The target was the control of competence regulator ComK, of the YlbF/YmcA family, from Eggerthia catenaformis; the sequence used may be one domain of the protein. Its site was a helical surface where charged and polar side chains lay among exposed aromatic and aliphatic ones. All structures and binding effects described here were calculated, and only experiments could confirm them.

Target sequence: MNMDYDLLEQLIESIKQEQCYQDFMKAKRDIDSKQNILLLISRIKEKEQQYQEMMKYKNYISLDDLKEEIRNLKISLYSYNEVIVYNSCLKILNNRLDEISNILFNGVSDELVTSRIGKIYESYFRKV

The binder was a 123-residue nanobody, numbered sequentially along its chain rather than by an antibody scheme.

Starting sequence: QVQLQESGGGLVQAGGSLRLSCTASGRTFSDYDMGWFRQAPGKEREFVATVNWNGSYTDYADSVKGRFTISRDNAKNTVYLQMNSLKPEDTAVYYCAAGQWGLGFFESDYDYWGQGTQVTVSS

Modelled complex:
Amino acid sequence: MNMDYDLLEQLIESIKQEQCYQDFMKAKRDIDSKQNILLLISRIKEKEQQYQEMMKYKNYISLDDLKEEIRNLKISLYSYNEVIVYNSCLKILNNRLDEISNILFNGVSDELVTSRIGKIYESYFRKV
Amino acid sequence: QVQLQESGGGLVQAGGSLRLSCTASGRTFSDYDMGWFRQAPGKEREFVATVNWNGSYTDYADSVKGRFTISRDNAKNTVYLQMNSLKPEDTAVYYCAAGQWGLGFFESDYDYWGQGTQVTVSS
Repeated sequence: MNMDYDLLEQLIESIKQEQCYQDFMKAKRDIDSKQNILLLISRIKEKEQQYQEMMKYKNYISLDDLKEEIRNLKISLYSYNEVIVYNSCLKILNNRLDEISNILFNGVSDELVTSRIGKIYESYFRKV
Repeated sequence: QVQLQESGGGLVQAGGSLRLSCTASGRTFSDYDMGWFRQAPGKEREFVATVNWNGSYTDYADSVKGRFTISRDNAKNTVYLQMNSLKPEDTAVYYCAAGQWGLGFFESDYDYWGQGTQVTVSS
């Protein structure tokens, strides 16, 4: 099979030039520059990992204090404007990537979609 | 954009069962943790159940443990909530939610929300 990987690379570069990608990358850099936000994110990840590991012992120990601690850390994290902007930009970028993925799958499968029932005797000569 | 649509709500007698379904649009469903929340009249929306993206982690609110079961079918882009031994206090609008952050107990763990389906349990 002769896949033209140069065209795939051009598509990737085109996506990186879109405003939604650039907005997300700026939002990510803004978070990366804030040590207090990075430490808070790291703390939340540590506490969530601790919670998941302790879940197997939940019949023997209460996890309520750990759960409340995680809740308070997340409230603090979502109070930062940089975090709010990052999440919004990520959602927009993910929606755009979903759109592009759907275009690719629909474009590849147009002939299969026209055969709807999947049987060769129904679909093979069904052009136009 | 992920769009979520709940179904399966309705009226049921106490002690009965219902199965809620939530179907997601998009090819990335298997990247999302899924959850169910509910809101009774005059109350805040509360956590019911969560299942992570690959199904290896589930958890439940204490009020529903042993009665409700969350499951997912990534091939069908669908999450389910099997509700057994229903009680009048289970009456609420049930919301499906999808996200990629956290353990799934908190509304802030979810980025996309369905419009809700009414469950009414008569005594």

In the starting model, CDR3 supplied most of the interface. Its Leu103, Phe105 and Phe106 covered a target patch that included Tyr51, Lys67, Ile70 and Lys74, while its Ser108 to Tyr112 stretch reached the target's Lys74, Tyr78, Lys91 and Asn95. CDR1 met the target around Asn102, and CDR2 around Met55. Each mutant was built on the best design so far, the baseline, and compared with it.

Gln100→Leu/Asp109→Glu, both in CDR3, gave a large predicted loss. Gln100 had only grazed the target's Asn94, and Asp109 had formed a salt bridge with the target's Lys74 while lying near the like-charged Glu48. Glutamate kept the charge but lengthened the side chain. The mutant could not be placed reliably, so no new contacts explained the loss.

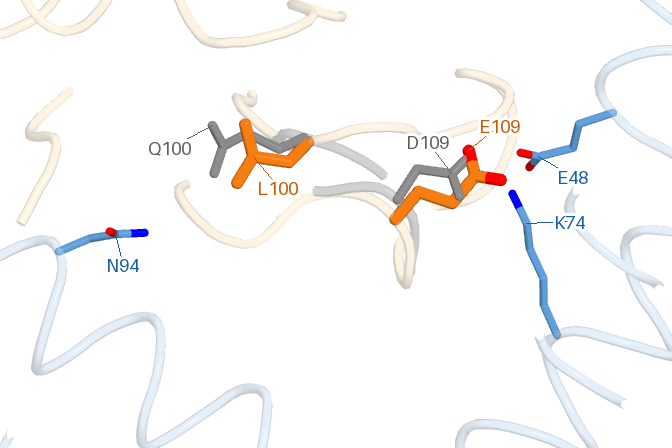
Asp109→Glu and Gln100→Leu laid onto the baseline pose near target Glu48, Lys74 and Asn94, with old side chains gray, new ones orange and target residues blue. Only one of the repeated predictions is pictured each time, with dashes for its possible hydrogen bonds; the text goes by what most predictions agree on, which may be fewer bonds.

Thr58→Glu/Asp59→Glu in CDR2 left predicted binding about the same, and the baseline stayed. Position 58 lost a marginal touch on the target's Met55, while Glu59 rested against that methionine instead of forming the aspartate's salt bridge with target Lys58. That bridge therefore seemed dispensable or readily compensated.

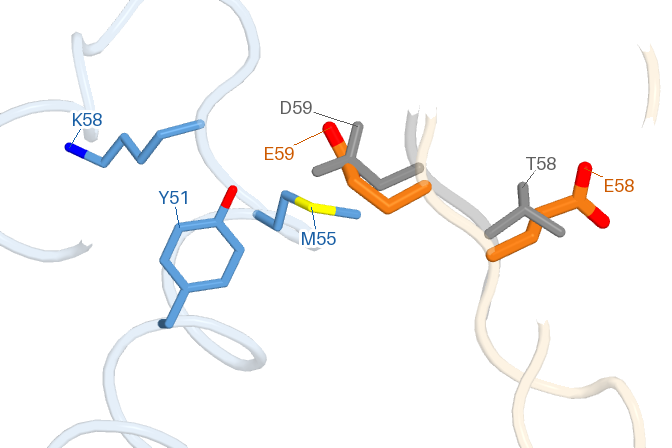
Asp59→Glu and Thr58→Glu with target Tyr51, Met55 and Lys58.

Arg27→Ile/Leu103→His/Asp109→Gly was strongly disfavored by the calculation. Arg27 in CDR1 had hydrogen-bonded to the target's Asn102 and lain against its Phe105, and Leu103 had nestled among target Glu48, Tyr51 and Gln52. The mutations made position 27 nonpolar, made position 103 more polar and removed the acid that paired with target Lys74. With no dependable pose, their effects could not be separated.

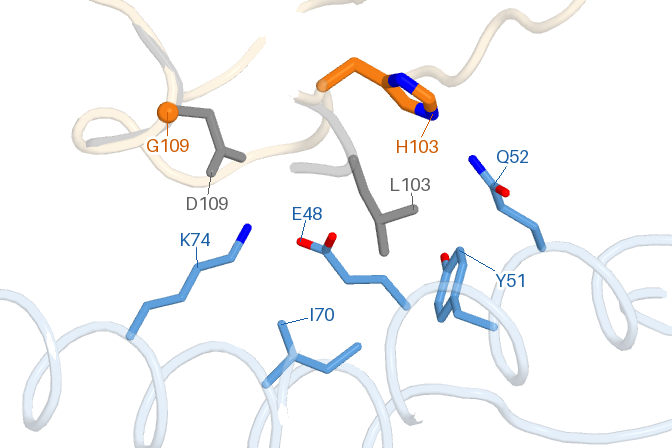
Leu103→His and Asp109→Gly overlaid on the baseline pose beside target Glu48, Tyr51, Gln52, Ile70 and Lys74.

With Leu103→His/Phe105→Glu/Phe106→Tyr, predicted binding was far weaker. The binder's Phe105 had lain against target Tyr51 and Lys67, and Phe106 against target Ile70, Arg71 and Lys74. The new pose was uncertain, but these CDR3 side chains probably worked by covering the tyrosine ring, the isoleucine and the hydrocarbon stems of the basic residues, where polar replacements would be costly to bury.

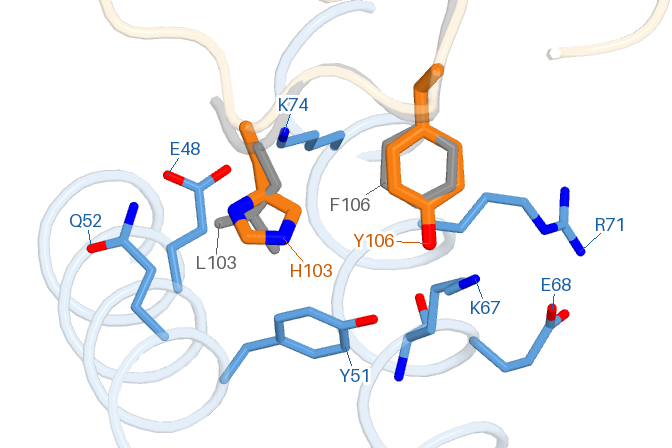
Leu103→His and Phe106→Tyr set onto the baseline pose, with target residues including Tyr51, Lys67, Arg71 and Lys74.

Thr28→Lys/Gly102→Asn/Ser108→Ile/Asp109→Trp was much less likely to bind, by the model, and had no trustworthy placement. Thr28 had sat at the edge of target Asp98, Gly102 had skimmed target Glu48 and Lys74, and Ser108 had met target Tyr78 through close contact and a backbone hydrogen bond. Every replacement was bulkier, and tryptophan could not bridge to target Lys74, so crowding or the missing charge may have contributed.

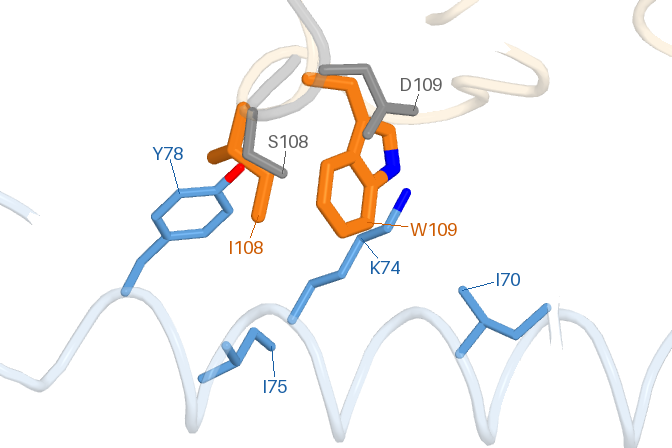
Asp109→Trp and Ser108→Ile superimposed on the baseline pose near target Ile70, Lys74, Ile75 and Tyr78.

Tyr57→Gln/Phe106→Tyr produced a predicted loss. It took away the CDR2 ring that had rested on target Met55 and added a hydroxyl to the CDR3 ring beside target Ile70. Either could have spoiled a nonpolar contact, though the pose was too uncertain to say.

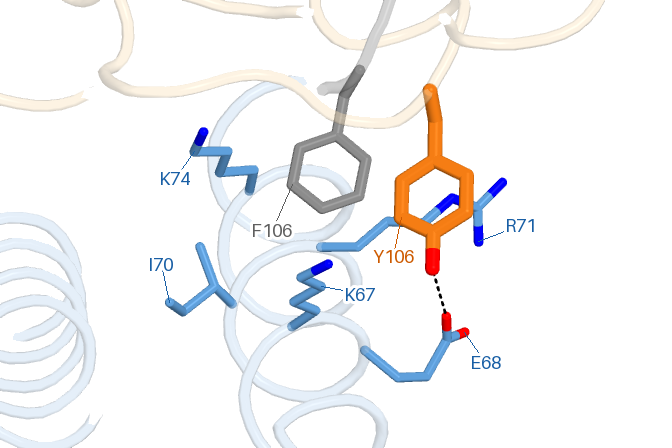
Phe106→Tyr among target Lys67, Glu68, Ile70, Arg71 and Lys74.

For Tyr57→Ala/Asp59→Ile, the predicted loss was large and the model found no settled position. Alanine was too short to replace the ring against target Met55, and isoleucine could not pair with target Lys58. Since Glu59 had been tolerated without that bridge, the missing ring was a plausible cause, although position 59 might still have needed a polar group.

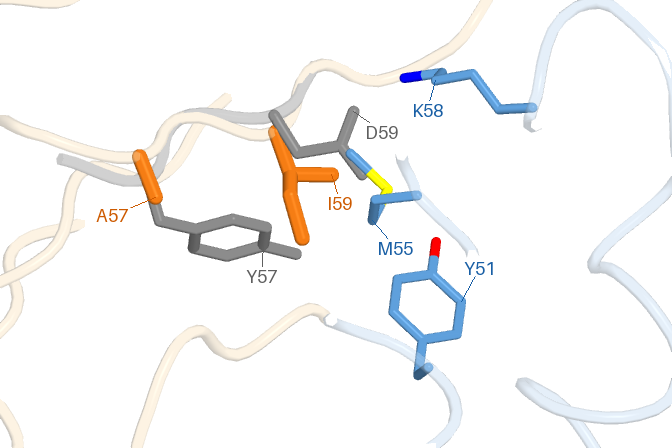
Asp59→Ile and Tyr57→Ala laid onto the baseline pose by target Tyr51, Met55 and Lys58.

Gly26→Leu/Asp31→Thr/Trp53→Arg/Asp111→Gln was favored by the calculation and became the baseline. Leu26 in CDR1 newly brushed target Asp98, positions 31 and 53 still made no consistent contact, and Gln111 in CDR3 kept the backbone hydrogen bond to target Lys91. The pose shifted, bringing the binder's Trp101 against target Leu90 and taking its Gln1 away from target Asn95. The local contacts did not explain the gain, which may have come from this repositioning.

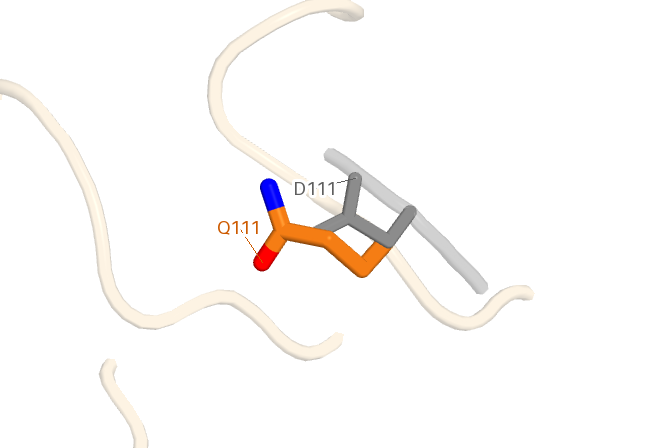
Asp111→Gln, with no target residue close enough to be drawn.

Arg27→Tyr/Phe105→Met strengthened predicted binding and was carried forward. Tyr27 kept the arginine's hydrogen bonds to target Asp98 and Asn102, gave up target Asn106 and Phe105, and lay against target Ser101 and Asn102. Met105 preserved the contacts with target Tyr51 and Lys67, as might be expected of a flexible nonpolar chain. Elsewhere, the binder's Thr28 and Gln100 gained hydrogen bonds to target Asp98 and Asn94, respectively, and its Tyr57 moved from target Met55 to Gln52. Neither mutation could be credited alone.

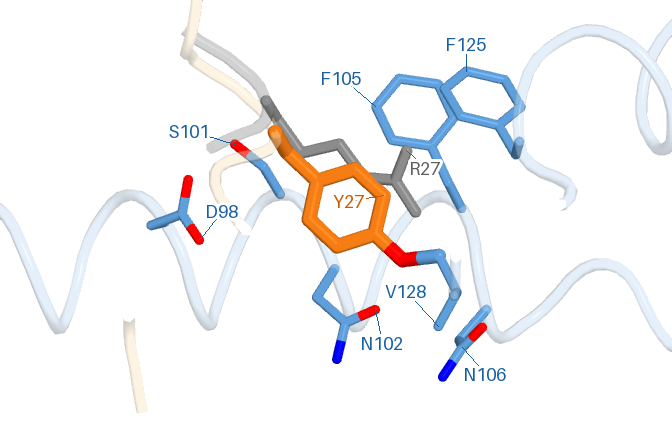
Arg27→Tyr with target residues including Asp98, Ser101, Asn102, Phe105 and Asn106.

Tyr57→Asp/Gly102→Ala/Ser108→Gly/Tyr112→Arg was disfavored by the calculation. In a different pose, Asp57 hydrogen-bonded to target Tyr51 and formed a salt bridge with target Lys67, and Ala102 gained backbone hydrogen bonds to target Glu48 and Lys74. However, Gly108 retained only its backbone bond to target Tyr78, and Arg112 merely approached target Asn94, where the tyrosine had engaged target Lys91 and Asn95. The new polar contacts apparently did not repay what was lost.

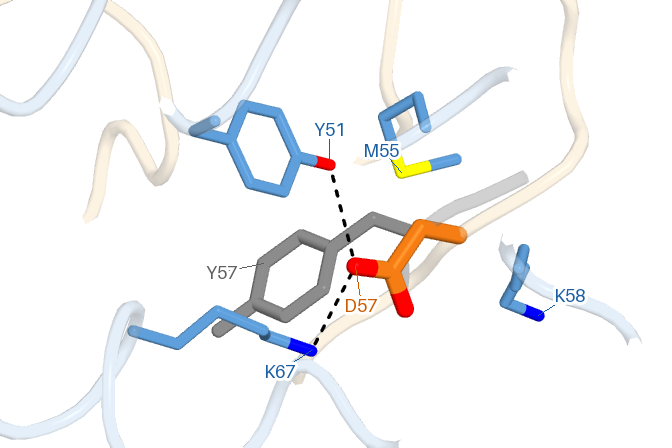
Tyr57→Asp, with the old binder laid onto the new pose, near target Tyr51, Met55, Lys58 and Lys67.

Predicted binding fell sharply with Met105→Phe/Ser108→Gly. The restored phenylalanine met the same target residues, Tyr51 and Lys67, but Gly108 almost lost touch with target Tyr78. The binder's Thr28 also lost its backbone bond to target Asp98, and its Tyr57 left target Gln52. Glycine may have loosened CDR3, although the reversal at position 105 could have shared the blame.

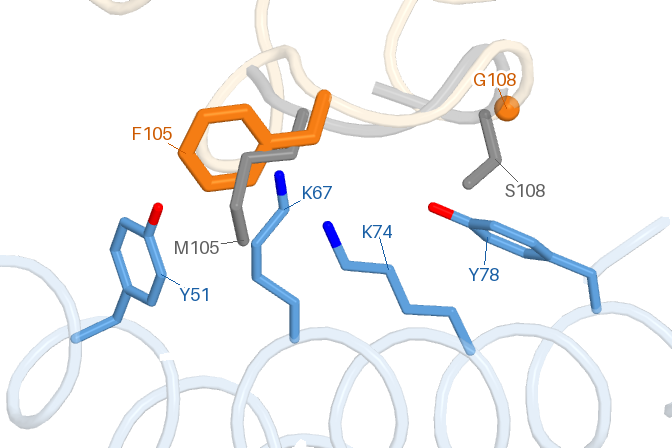
Met105→Phe and Ser108→Gly with target Tyr51, Lys67, Lys74 and Tyr78.

Tyr27→Arg/Met34→Val/Trp101→Leu/Leu103→Phe brought a large predicted loss and no credible pose. It undid the CDR1 tyrosine beside target Asn102 and changed Met34, which had no stable target contact. In CDR3 it shrank Trp101, which had spanned target Tyr78, Tyr86 and Asn87, and enlarged Leu103 against target Glu48 and Tyr51. Both stayed nonpolar, so shape may have mattered as well as hydrophobicity.

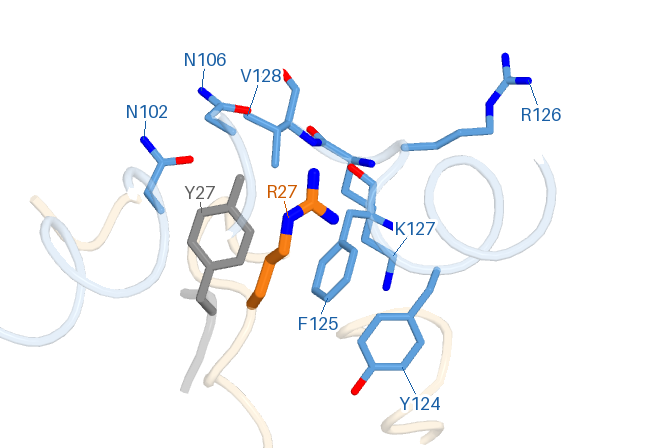
Tyr27→Arg overlaid on the baseline pose, with target residues including Asn102, Asn106 and Phe125.

By the model, Gln100→Leu/Trp101→Phe/Asp109→Glu was far less likely to bind. Leucine could not make the glutamine's hydrogen bond to target Asn94, phenylalanine offered less surface to target Tyr78 and Tyr86, and glutamate lengthened the partner of target Lys74. The placement was unreliable, leaving the cause open.

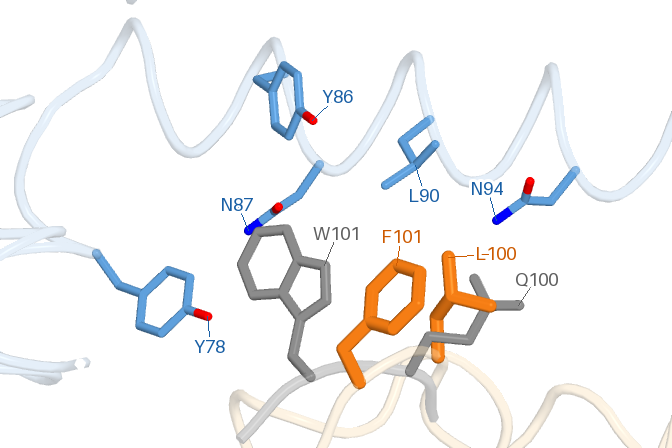
Trp101→Phe and Gln100→Leu set onto the baseline pose near target Tyr78, Tyr86, Asn87, Leu90 and Asn94.

Thr28→Val/Tyr57→Phe/Leu103→Val/Asp109→Glu made predicted binding much weaker, again without a definite pose. Valine lacked the hydroxyl with which Thr28 had bonded to target Asp98. The other mutations trimmed the ring beside target Gln52, shortened the side chain against target Tyr51 and extended the acid at target Lys74. Each was conservative, but their effects may have added up.

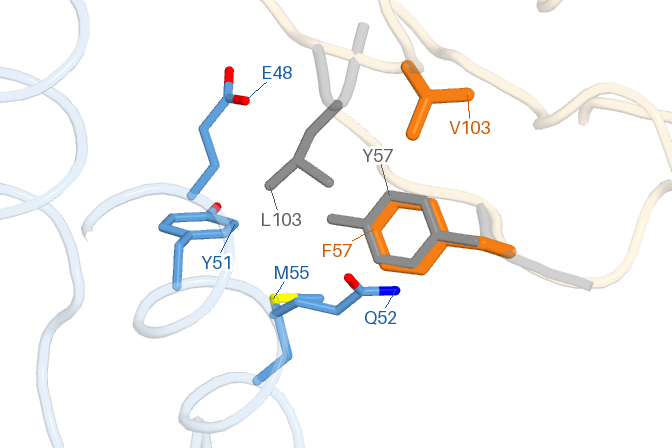
Tyr57→Phe and Leu103→Val superimposed on the baseline pose by target Glu48, Tyr51, Gln52 and Met55.

Gln100→Leu/Ser108→Leu/Asp109→Glu gave a predicted gain and became the baseline. Leu100 gave up the hydrogen bond to target Asn94. In a shifted pose, Leu108 lay against target Tyr78 and Asn87, with backbone bonds to Asn87 and Lys91, while Glu109 kept the salt bridge to target Lys74 and added a hydrogen bond to Tyr78. CDR1 also resettled, with Leu26 against target Asp98 and backbone bonds moving from that residue to Asn102. The mutations at 100 and 109 had appeared together in two disfavored mutants, which suggested that Leu108 made them useful, though it was never tested alone.

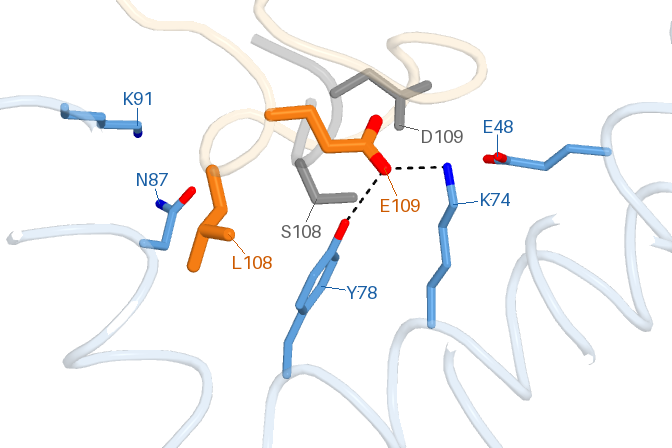
Ser108→Leu and Asp109→Glu with target Glu48, Lys74, Tyr78, Asn87 and Lys91.

That mutant was the best overall, with a confidently modelled interface and predicted binding far stronger than at the start.

Final sequence: QVQLQESGGGLVQAGGSLRLSCTASLYTFSTYDMGWFRQAPGKEREFVATVNRNGSYTDYADSVKGRFTISRDNAKNTVYLQMNSLKPEDTAVYYCAAGLWGLGMFELEYQYWGQGTQVTVSS

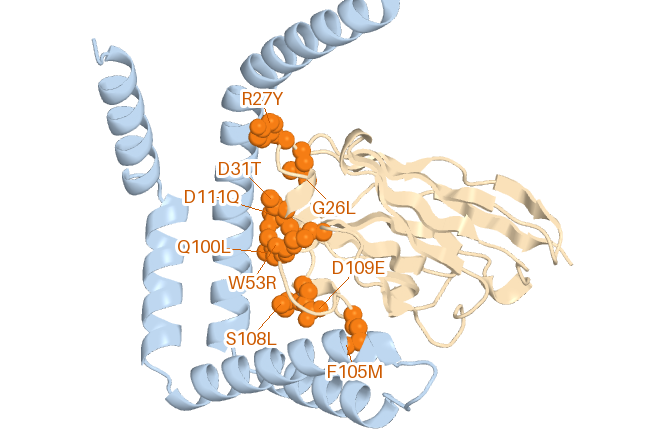
The final complex, with the target pale blue, the binder pale orange and the side chains that differ from the start as orange spheres.

The predictions favored a nonpolar CDR3 face, with Leu103, Met105 and Phe106 covering the target from Glu48 and Tyr51 across to Lys67, Arg71 and Lys74. They also favored leucine at binder position 108 against target Tyr78 and Asn87, together with an acid at 109 for target Lys74. Around this core, the preferred binder had tyrosines at 27, 57 and 112, facing target Asn102, Met55 and Asn95 respectively, a hydroxyl at 28 for target Asp98, and tryptophan retained at 101. The calculations disfavored mutants with polar residues at 103, 105 or 106, glycine at 108, no acid at 109, or smaller side chains at 57 or 101. Because mutations always came in groups, these preferences were inferences from combinations.